Our target was a Rieske (2Fe-2S) protein from Calditrichota, with this sequence: MSAGWIKAAPARKVKERFGLGIKLNGLSIALFRHGGKVYALKNRCSHQGAPIHDGYVKEGYAVCPHHQWQFRLSDGAFINNEHIKLPTYPVREEDGIIYILLDNNRNEE

We started from this antibody Fv, numbered sequentially along each chain: VH: QVQLQQSRAELARPGASVKMSCKASGYTFTLYEMQWVKQRPGQALEWIGYIDPRYDDTKNNQKFKDKATLTADKSSSTAYMQLSSLTSDDSAVYYCARGYWFFDYWGQGTTLTVSS VL: DIVLTQSPAILSVTPGDSVSLSCRASQSVMPLLHWYQQRSHESPRLLITYATDLASGIPSRFSGNGSGTDFTLNINSVETEDFGMYFCQQSYRDTATFGGGTKLEIK

Structure prediction before any mutation:
Amino acid sequence: MSAGWIKAAPARKVKERFGLGIKLNGLSIALFRHGGKVYALKNRCSHQGAPIHDGYVKEGYAVCPHHQWQFRLSDGAFINNEHIKLPTYPVREEDGIIYILLDNNRNEE
Amino acid sequence: QVQLQQSRAELARPGASVKMSCKASGYTFTLYEMQWVKQRPGQALEWIGYIDPRYDDTKNNQKFKDKATLTADKSSSTAYMQLSSLTSDDSAVYYCARGYWFFDYWGQGTTLTVSS
Amino acid sequence: DIVLTQSPAILSVTPGDSVSLSCRASQSVMPLLHWYQQRSHESPRLLITYATDLASGIPSRFSGNGSGTDFTLNINSVETEDFGMYFCQQSYRDTATFGGGTKLEIK
Repeated sequence: MSAGWIKAAPARKVKERFGLGIKLNGLSIALFRHGGKVYALKNRCSHQGAPIHDGYVKEGYAVCPHHQWQFRLSDGAFINNEHIKLPTYPVREEDGIIYILLDNNRNEE
Repeated sequence: QVQLQQSRAELARPGASVKMSCKASGYTFTLYEMQWVKQRPGQALEWIGYIDPRYDDTKNNQKFKDKATLTADKSSSTAYMQLSSLTSDDSAVYYCARGYWFFDYWGQGTTLTVSS
Repeated sequence: DIVLTQSPAILSVTPGDSVSLSCRASQSVMPLLHWYQQRSHESPRLLITYATDLASGIPSRFSGNGSGTDFTLNINSVETEDFGMYFCQQSYRDTATFGGGTKLEIK
């Protein structure tokens, strides 16, 4: 694993059926599997900060459990206004382990 | 062209076990859960459980915990369900169905008849 | 366990009638509620996903609405091919369950 990649979870724990919430270096992160690939997003729905991992995946979007706001898994873009984005993180799956690349400078993307 | 082909009808005696199969084609077998559903004649659909063939993870409806055992063979893209300690209540059509959130493709069903 | 209660159990109609079938969940399932049709001697057929989304190949006379605990399947102008059983199914978390079904039969 290259420098900057952090072990996040066993790959078998990230299912297509529902998201997995994790804490990684103080960040709350939601992991979703969709089409066999794993995605990582900030684990807070903008509305009331609800954990997004408690929602579901629909057509490449993570869906907030309380108000059904939809954020694209690939880049976090809100379906109704792509200028609104949840933070996302690069993911690698290697040897049955999910790794996430965290960016210390907290860019707005 | 997704297809789920189930094994032939079974006739069994009370107390026996049977193992039925569901062969998948037209998609990548490990990308979807395989669901199993029971339907007695004229009755509702009853969810038995699923297998996730990527990791051999299973989940059964609690009602079927000691009745149904779900397995898969990735090399042949085939899911299996074994029913044990058969009774007349196990006489039903059993379907396999593909999917996580919803079940978009269904097998044709395997009829099991349990009689003395 | 999440229980889905479908009503009515039997709905007798004449072709051309418009009908609504109810599915109620014992707790919120968000819009993770899906509808299936089963004609006599056939496997179930997916009709509606996520409470409202029409599945591929399904005629537009079918529609769904609802969220949370109360869901409805609507059939506008029932056709003879629509008679059969209708089931709702939830997919909240790590389980799936079906409702008891509504039989749509010719009056």

All the structures and binding effects here were predicted by computation, and none was measured.

The first mutant was heavy Y100->N, in CDR-H3. The tyrosine had rested against target E16 and made a backbone hydrogen bond to target R17. Checked in silico, the swap looked like an upgrade, and the mutant became the current lead. The asparagine still touched E16, while heavy E33 now packed against R17 and heavy D52 formed a salt bridge with target K15. The smaller side chain may have let neighboring loops settle closer.

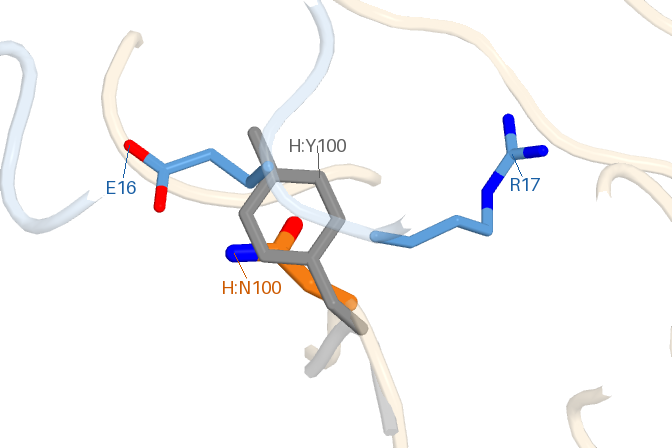
Heavy Y100->N beside target E16 and R17, with the old side chain gray, the new one orange and the target's residues blue. Only one of the repeated predictions is pictured each time, with dashes for its possible hydrogen bonds; the discussion ignores those that don't recur across predictions.

Next door came heavy W101->L. The tryptophan had spread across target E16, R17, F18 and Y56, hydrogen bonding to the E16 backbone. This mutant was predicted to engage the target more strongly than the current lead, so we carried both swaps forward. Leucine touched only R17. Losing contacts hardly explained a gain, though the big ring may have been an awkward fit.

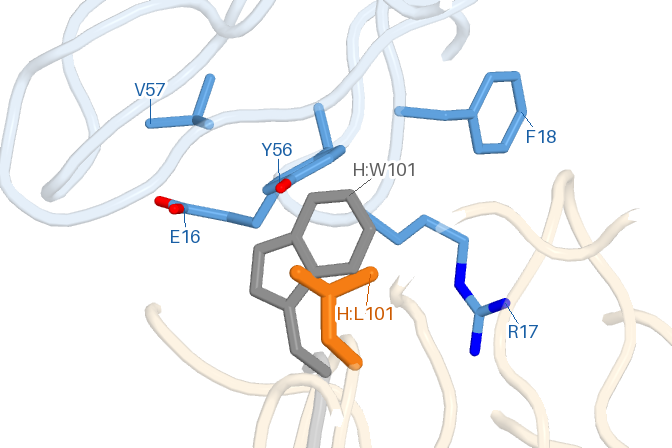
Heavy W101->L with target E16, R17, F18, Y56 and V57.

In CDR-L3, light R93->Q was paired with light D94->S. The arginine had made a salt bridge with target D54 and a backbone hydrogen bond to target R17, and the aspartate had leaned on target F18. The prediction marked the pair as strongly affinity-reducing, and we dropped it. The antibody could no longer be placed reliably. Losing the charge opposite D54 was a plausible cause, but either swap could have contributed.

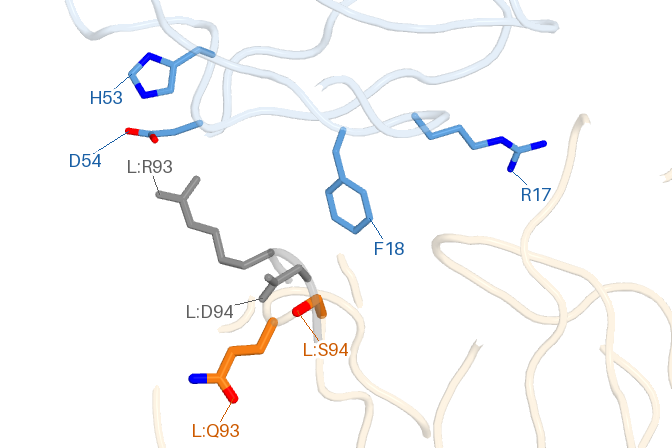
Light R93->Q and D94->S with target R17, F18, H53 and D54.

Light L32->G removed a CDR-L1 side chain that had sat against target Y56. In the model it looked like a large downgrade, and the leucine stayed. No dependable binding arrangement emerged. Glycine offers an aromatic ring almost no surface and makes a loop more flexible, and both may have mattered.

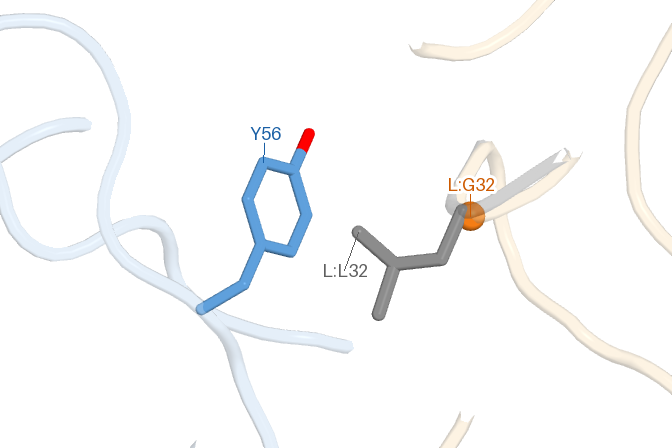
Light L32->G, laid onto the earlier design's pose, with target Y56.

Another mutant combined light L32->I with light T95->V. The leucine had contacted target Y56, while the threonine, in CDR-L3, had only grazed target R17. Predicted binding was weaker than the current lead's, so neither was kept. Isoleucine reached target F18 as well as Y56, and valine remained at the fringe of R17. Light Y92 replaced light D94 against F18, and the heavy chain gained polar contacts with target E16 and E93. None of that clearly explained the decline.

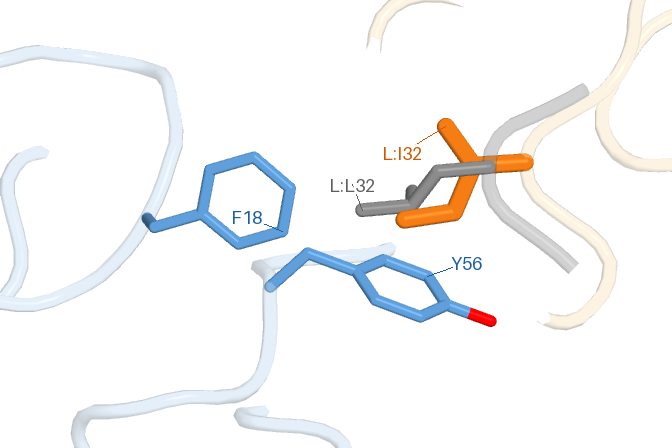
Light L32->I with target F18 and Y56.

Back in CDR-H3, heavy N100->D came with heavy L101->W. The asparagine had touched target E16 and made a backbone hydrogen bond to target R17 in the current lead, and the leucine had lain against R17. The computed verdict was strongly affinity-reducing, and we discarded the pair. Its placement on the target was uncertain. Aspartate may have been repelled by E16, and the tryptophan undid an earlier gain, but we couldn't separate those effects.

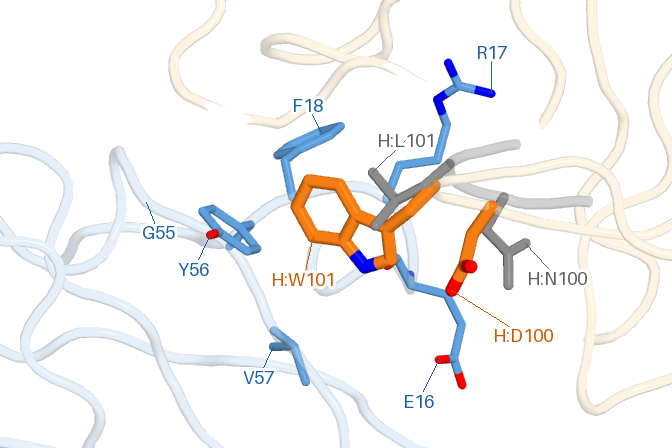
Heavy N100->D and L101->W with target E16, R17, F18, G55, Y56 and V57.

Light L32->N put an amide where leucine had met target Y56. Checked in silico, it looked like a major downgrade, leaving the current lead unchanged. The model found no convincing way to seat it. Asparagine is close to leucine in size, so together with the glycine result, this suggested that Y56 needed a nonpolar partner here.

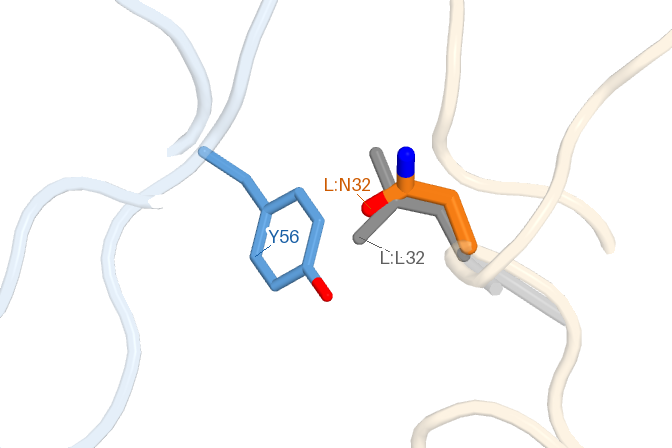
Light L32->N, laid onto the earlier design's pose, with target Y56.

Then came light L32->Y with light R93->L, changing the leucine beside target Y56 and the arginine that reached target D54 and R17. This mutant was predicted to engage far less strongly than the current lead, and we set it aside. There was no trustworthy complex to inspect. Tyrosine might have crowded Y56, and leucine could not supply a salt bridge, so both were suspects.

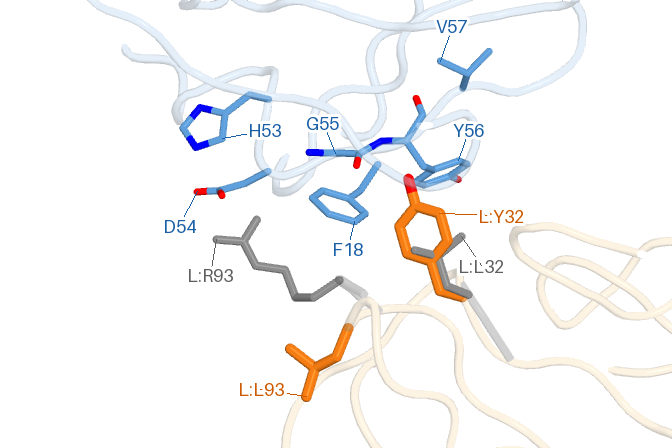
Light L32->Y and R93->L, laid onto the earlier design's pose, with target F18 and H53 through V57.

Light R93->I, on its own, put a branched hydrocarbon in place of the arginine paired with target D54. It was predicted to be affinity-reducing, and the arginine stayed. The antibody adopted a different pose, with the isoleucine just brushing target P10. That suggested the salt bridge had helped determine where the antibody sat.

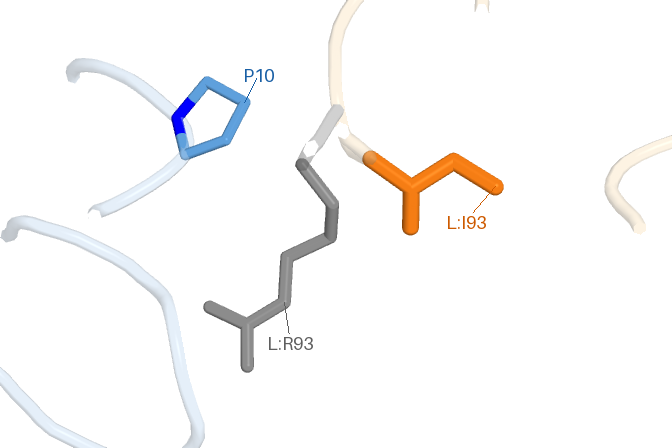
Light R93->I with target P10, the old binder laid onto the new pose.

Heavy Y55->F, in CDR-H2, arrived with heavy N100->Y. Heavy Y55 had nestled against target A11, R12 and R33 and hydrogen bonded to target R33 and E93, while the asparagine had contacted target E16 and R17. In silico the pair looked like a downgrade, and we passed over it. Phenylalanine kept A11 and R12 but lost the hydrogen bonds. The restored tyrosine matched the asparagine's contacts, and heavy R54 gained a salt bridge to E93. The missing hydroxyl may have hurt, although reversing the first swap could also have explained the result.

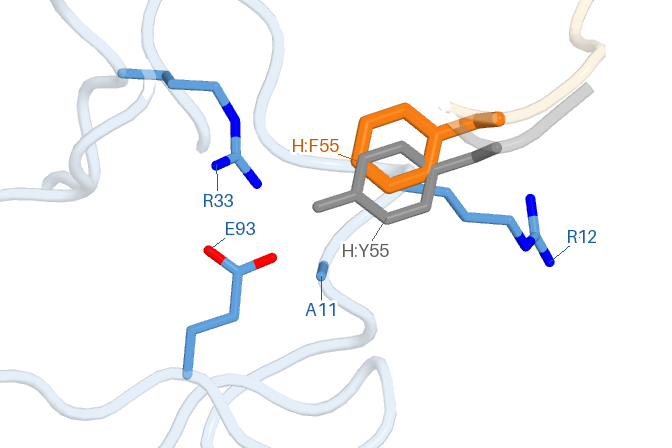
Heavy Y55->F with target A11, R12, R33 and E93.

Heavy R54->T replaced a CDR-H2 arginine that had sat near another positive charge, target R33. The modelled mutant engaged less strongly than the current lead and wasn't kept. Threonine made no lasting contact, and neighboring heavy Y55 lost its hydrogen bond to R33. Perhaps the arginine had helped position that tyrosine, and this outweighed any repulsion.

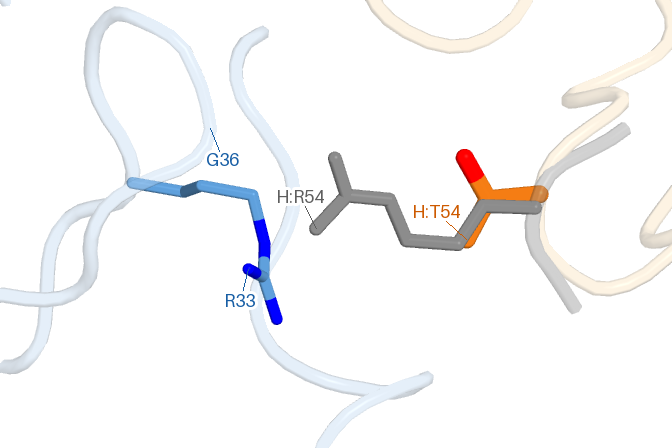
Heavy R54->T with target R33 and G36.

Light Y50->H was tried with light R93->T. The CDR-L2 tyrosine had lain against target Y56 and K58 and hydrogen bonded to the backbone of target V57, while the arginine had held target D54 and R17. The prediction read as affinity-reducing, so the current lead stood. In a different pose, histidine met target I22, L24 and the backbone of A8, and threonine skimmed target P10. The move resembled the one after light R93->I, though the histidine could have shared responsibility.

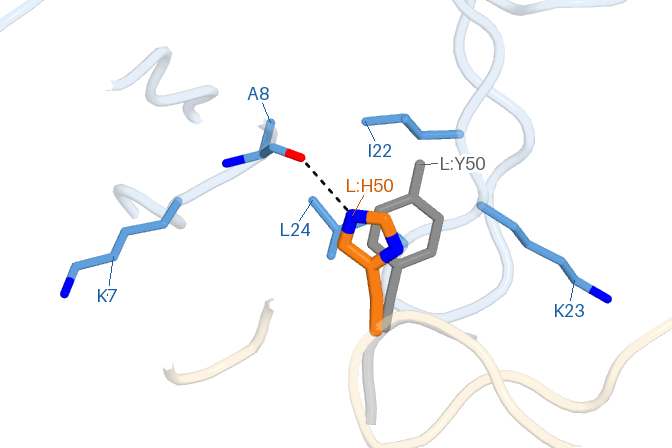
Light Y50->H with target K7, A8, I22, K23 and L24, the old binder laid onto the new pose.

Light P31->Y changed a CDR-L1 proline that had pressed against target Y56. Checked computationally, it looked like a large downgrade, and we kept the proline. The tyrosine contacted target Q68 instead of Y56. Proline's compact, rigid ring probably both fitted Y56 and held the loop in shape.

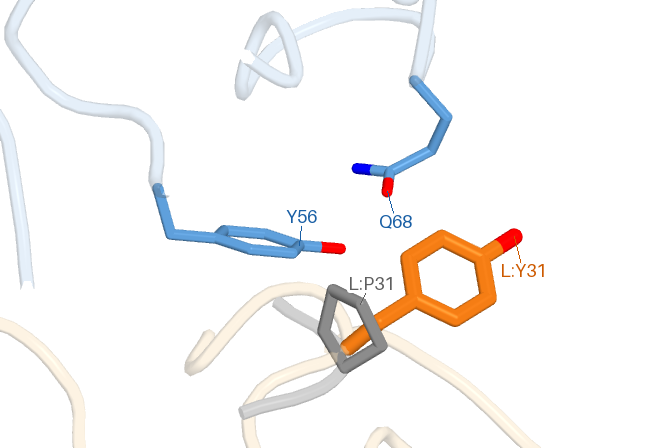
Light P31->Y with target Y56 and Q68.

The next mutant spanned both chains, with heavy Q35->W in CDR-H1 and light M30->L in CDR-L1. The glutamine had scarcely reached target R17, and the methionine had touched target G55 and P65. The mutant was predicted to engage more strongly than the current lead, and took its place. Tryptophan packed against R17, and leucine against target Y56 and P65. Heavy Y50 gained a hydrogen bond to R17 as heavy N100 lost its own, and heavy D57 settled against target R12. An aromatic face suits arginine's flat charged group, and leucine suits a tyrosine ring, so either swap or both could have helped.

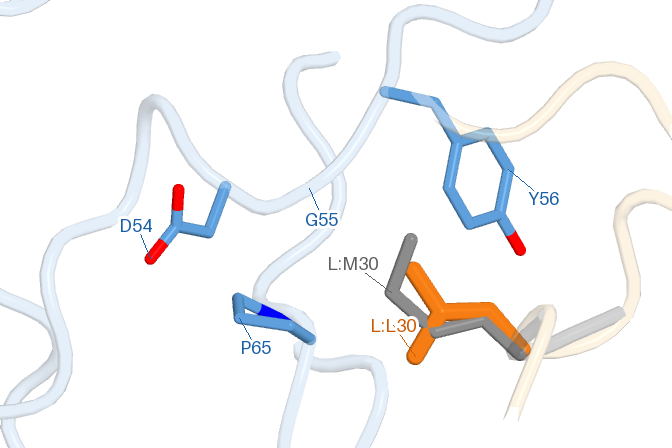
Light M30->L with target D54, G55, Y56 and P65.

On that background came heavy D57->E with light L30->T. The CDR-H2 aspartate had touched target R12 and formed a salt bridge with target K15, and the leucine had covered target Y56 and P65. The computed call was strongly affinity-reducing, and neither swap went forward. Glutamate paired with R12 instead, and threonine had no stable partner. The pose shifted, bringing heavy L31 and Y32 onto the target while heavy E33 and W35 lost hold of target R17. The longer acid or the lost nonpolar contact may have pulled the interface out of register.

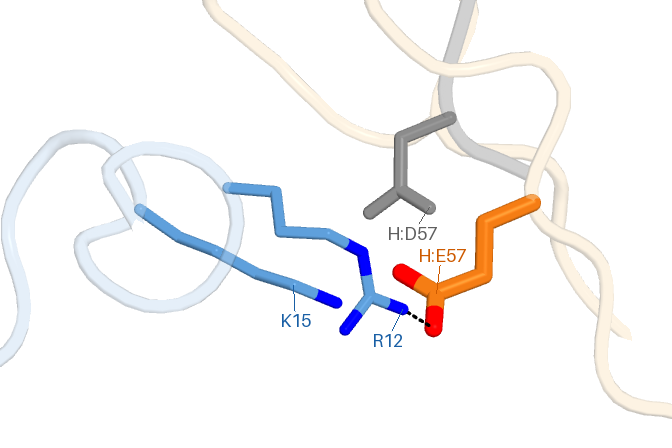
Heavy D57->E with target R12 and K15.

Heavy L31->N was then combined with light R93->Q. The CDR-H1 leucine had only brushed target E16, G35 and G36, while the arginine had its salt bridge to target D54. In silico this looked like a steep downgrade, and the current lead remained. The antibody sat differently, with the asparagine just reaching D54 and the glutamine just reaching target P10. The lost charge seemed the likelier cause, though this pair alone couldn't establish that.

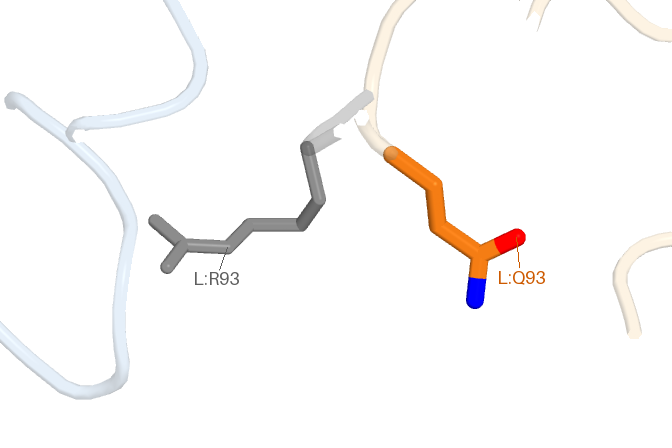
Light R93->Q, with the old binder laid onto the new pose.

Light R93->Q was also tried alone, exchanging the partner of target D54 for a neutral amide. This mutant was predicted to engage far less strongly than the current lead, and we dropped it. Again the pose changed, leaving glutamine at the edge of target P10. So this swap was enough by itself for a large loss, presumably because polarity could not stand in for positive charge.

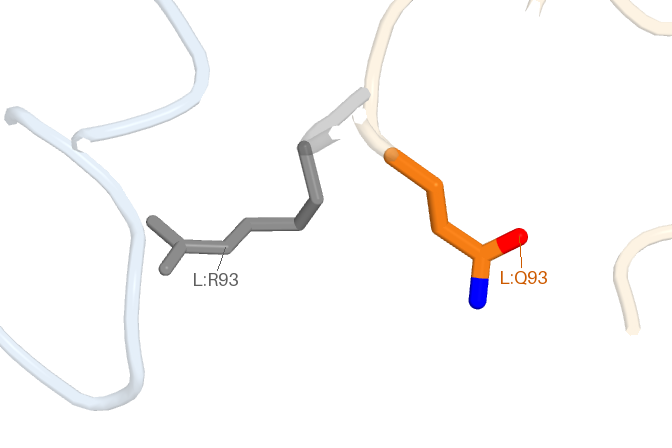
Light R93->Q as a single swap, with the old binder laid onto the new pose.

The best design overall carried heavy Q35->W, heavy Y100->N, heavy W101->L and light M30->L. Its predicted binding was far better than the starting antibody's, with moderate confidence in the modelled interface. Its sequence was: VH: QVQLQQSRAELARPGASVKMSCKASGYTFTLYEMWWVKQRPGQALEWIGYIDPRYDDTKNNQKFKDKATLTADKSSSTAYMQLSSLTSDDSAVYYCARGNLFFDYWGQGTTLTVSS VL: DIVLTQSPAILSVTPGDSVSLSCRASQSVLPLLHWYQQRSHESPRLLITYATDLASGIPSRFSGNGSGTDFTLNINSVETEDFGMYFCQQSYRDTATFGGGTKLEIK

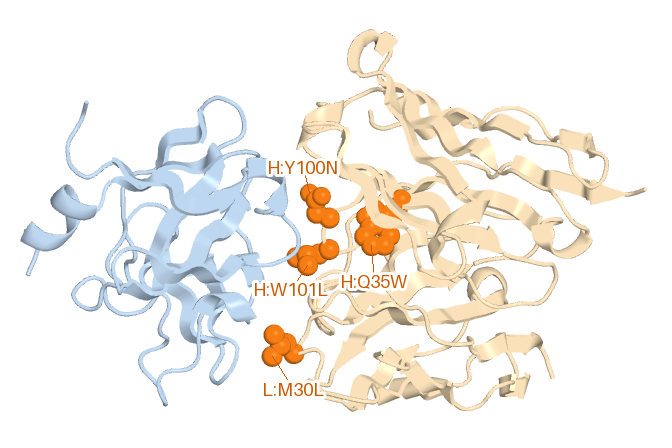
The whole final complex, with the target pale blue, the binder pale orange and the side chains that differ from the start as orange spheres.

So what did this target want from a binder? Around target R17, the predictions favored an acid and aromatic rings, supplied by heavy E33, W35 and Y50, although the tryptophan was only introduced alongside light L30. In CDR-H3 they preferred the smaller heavy N100 and L101 to bulky aromatics. Around target Y56 they favored compact nonpolar side chains, light L30, P31 and L32, with light Y50 alongside. Opposite target D54 they favored the positive charge of light R93, since every mutant lacking it either moved or could not be placed reliably.

In CDR-H2, the predictions supported keeping heavy R54 despite the like charge nearby. More tentatively, because the evidence came from paired swaps, they favored the hydroxyl of heavy Y55 facing target R33 and E93, and the short acid of heavy D57 facing target K15. The things to avoid, by these predictions, were a neutral residue at light 93, glycine or a polar amide at light 32, a large ring at light 31, and possibly an acid at heavy 100, next to target E16.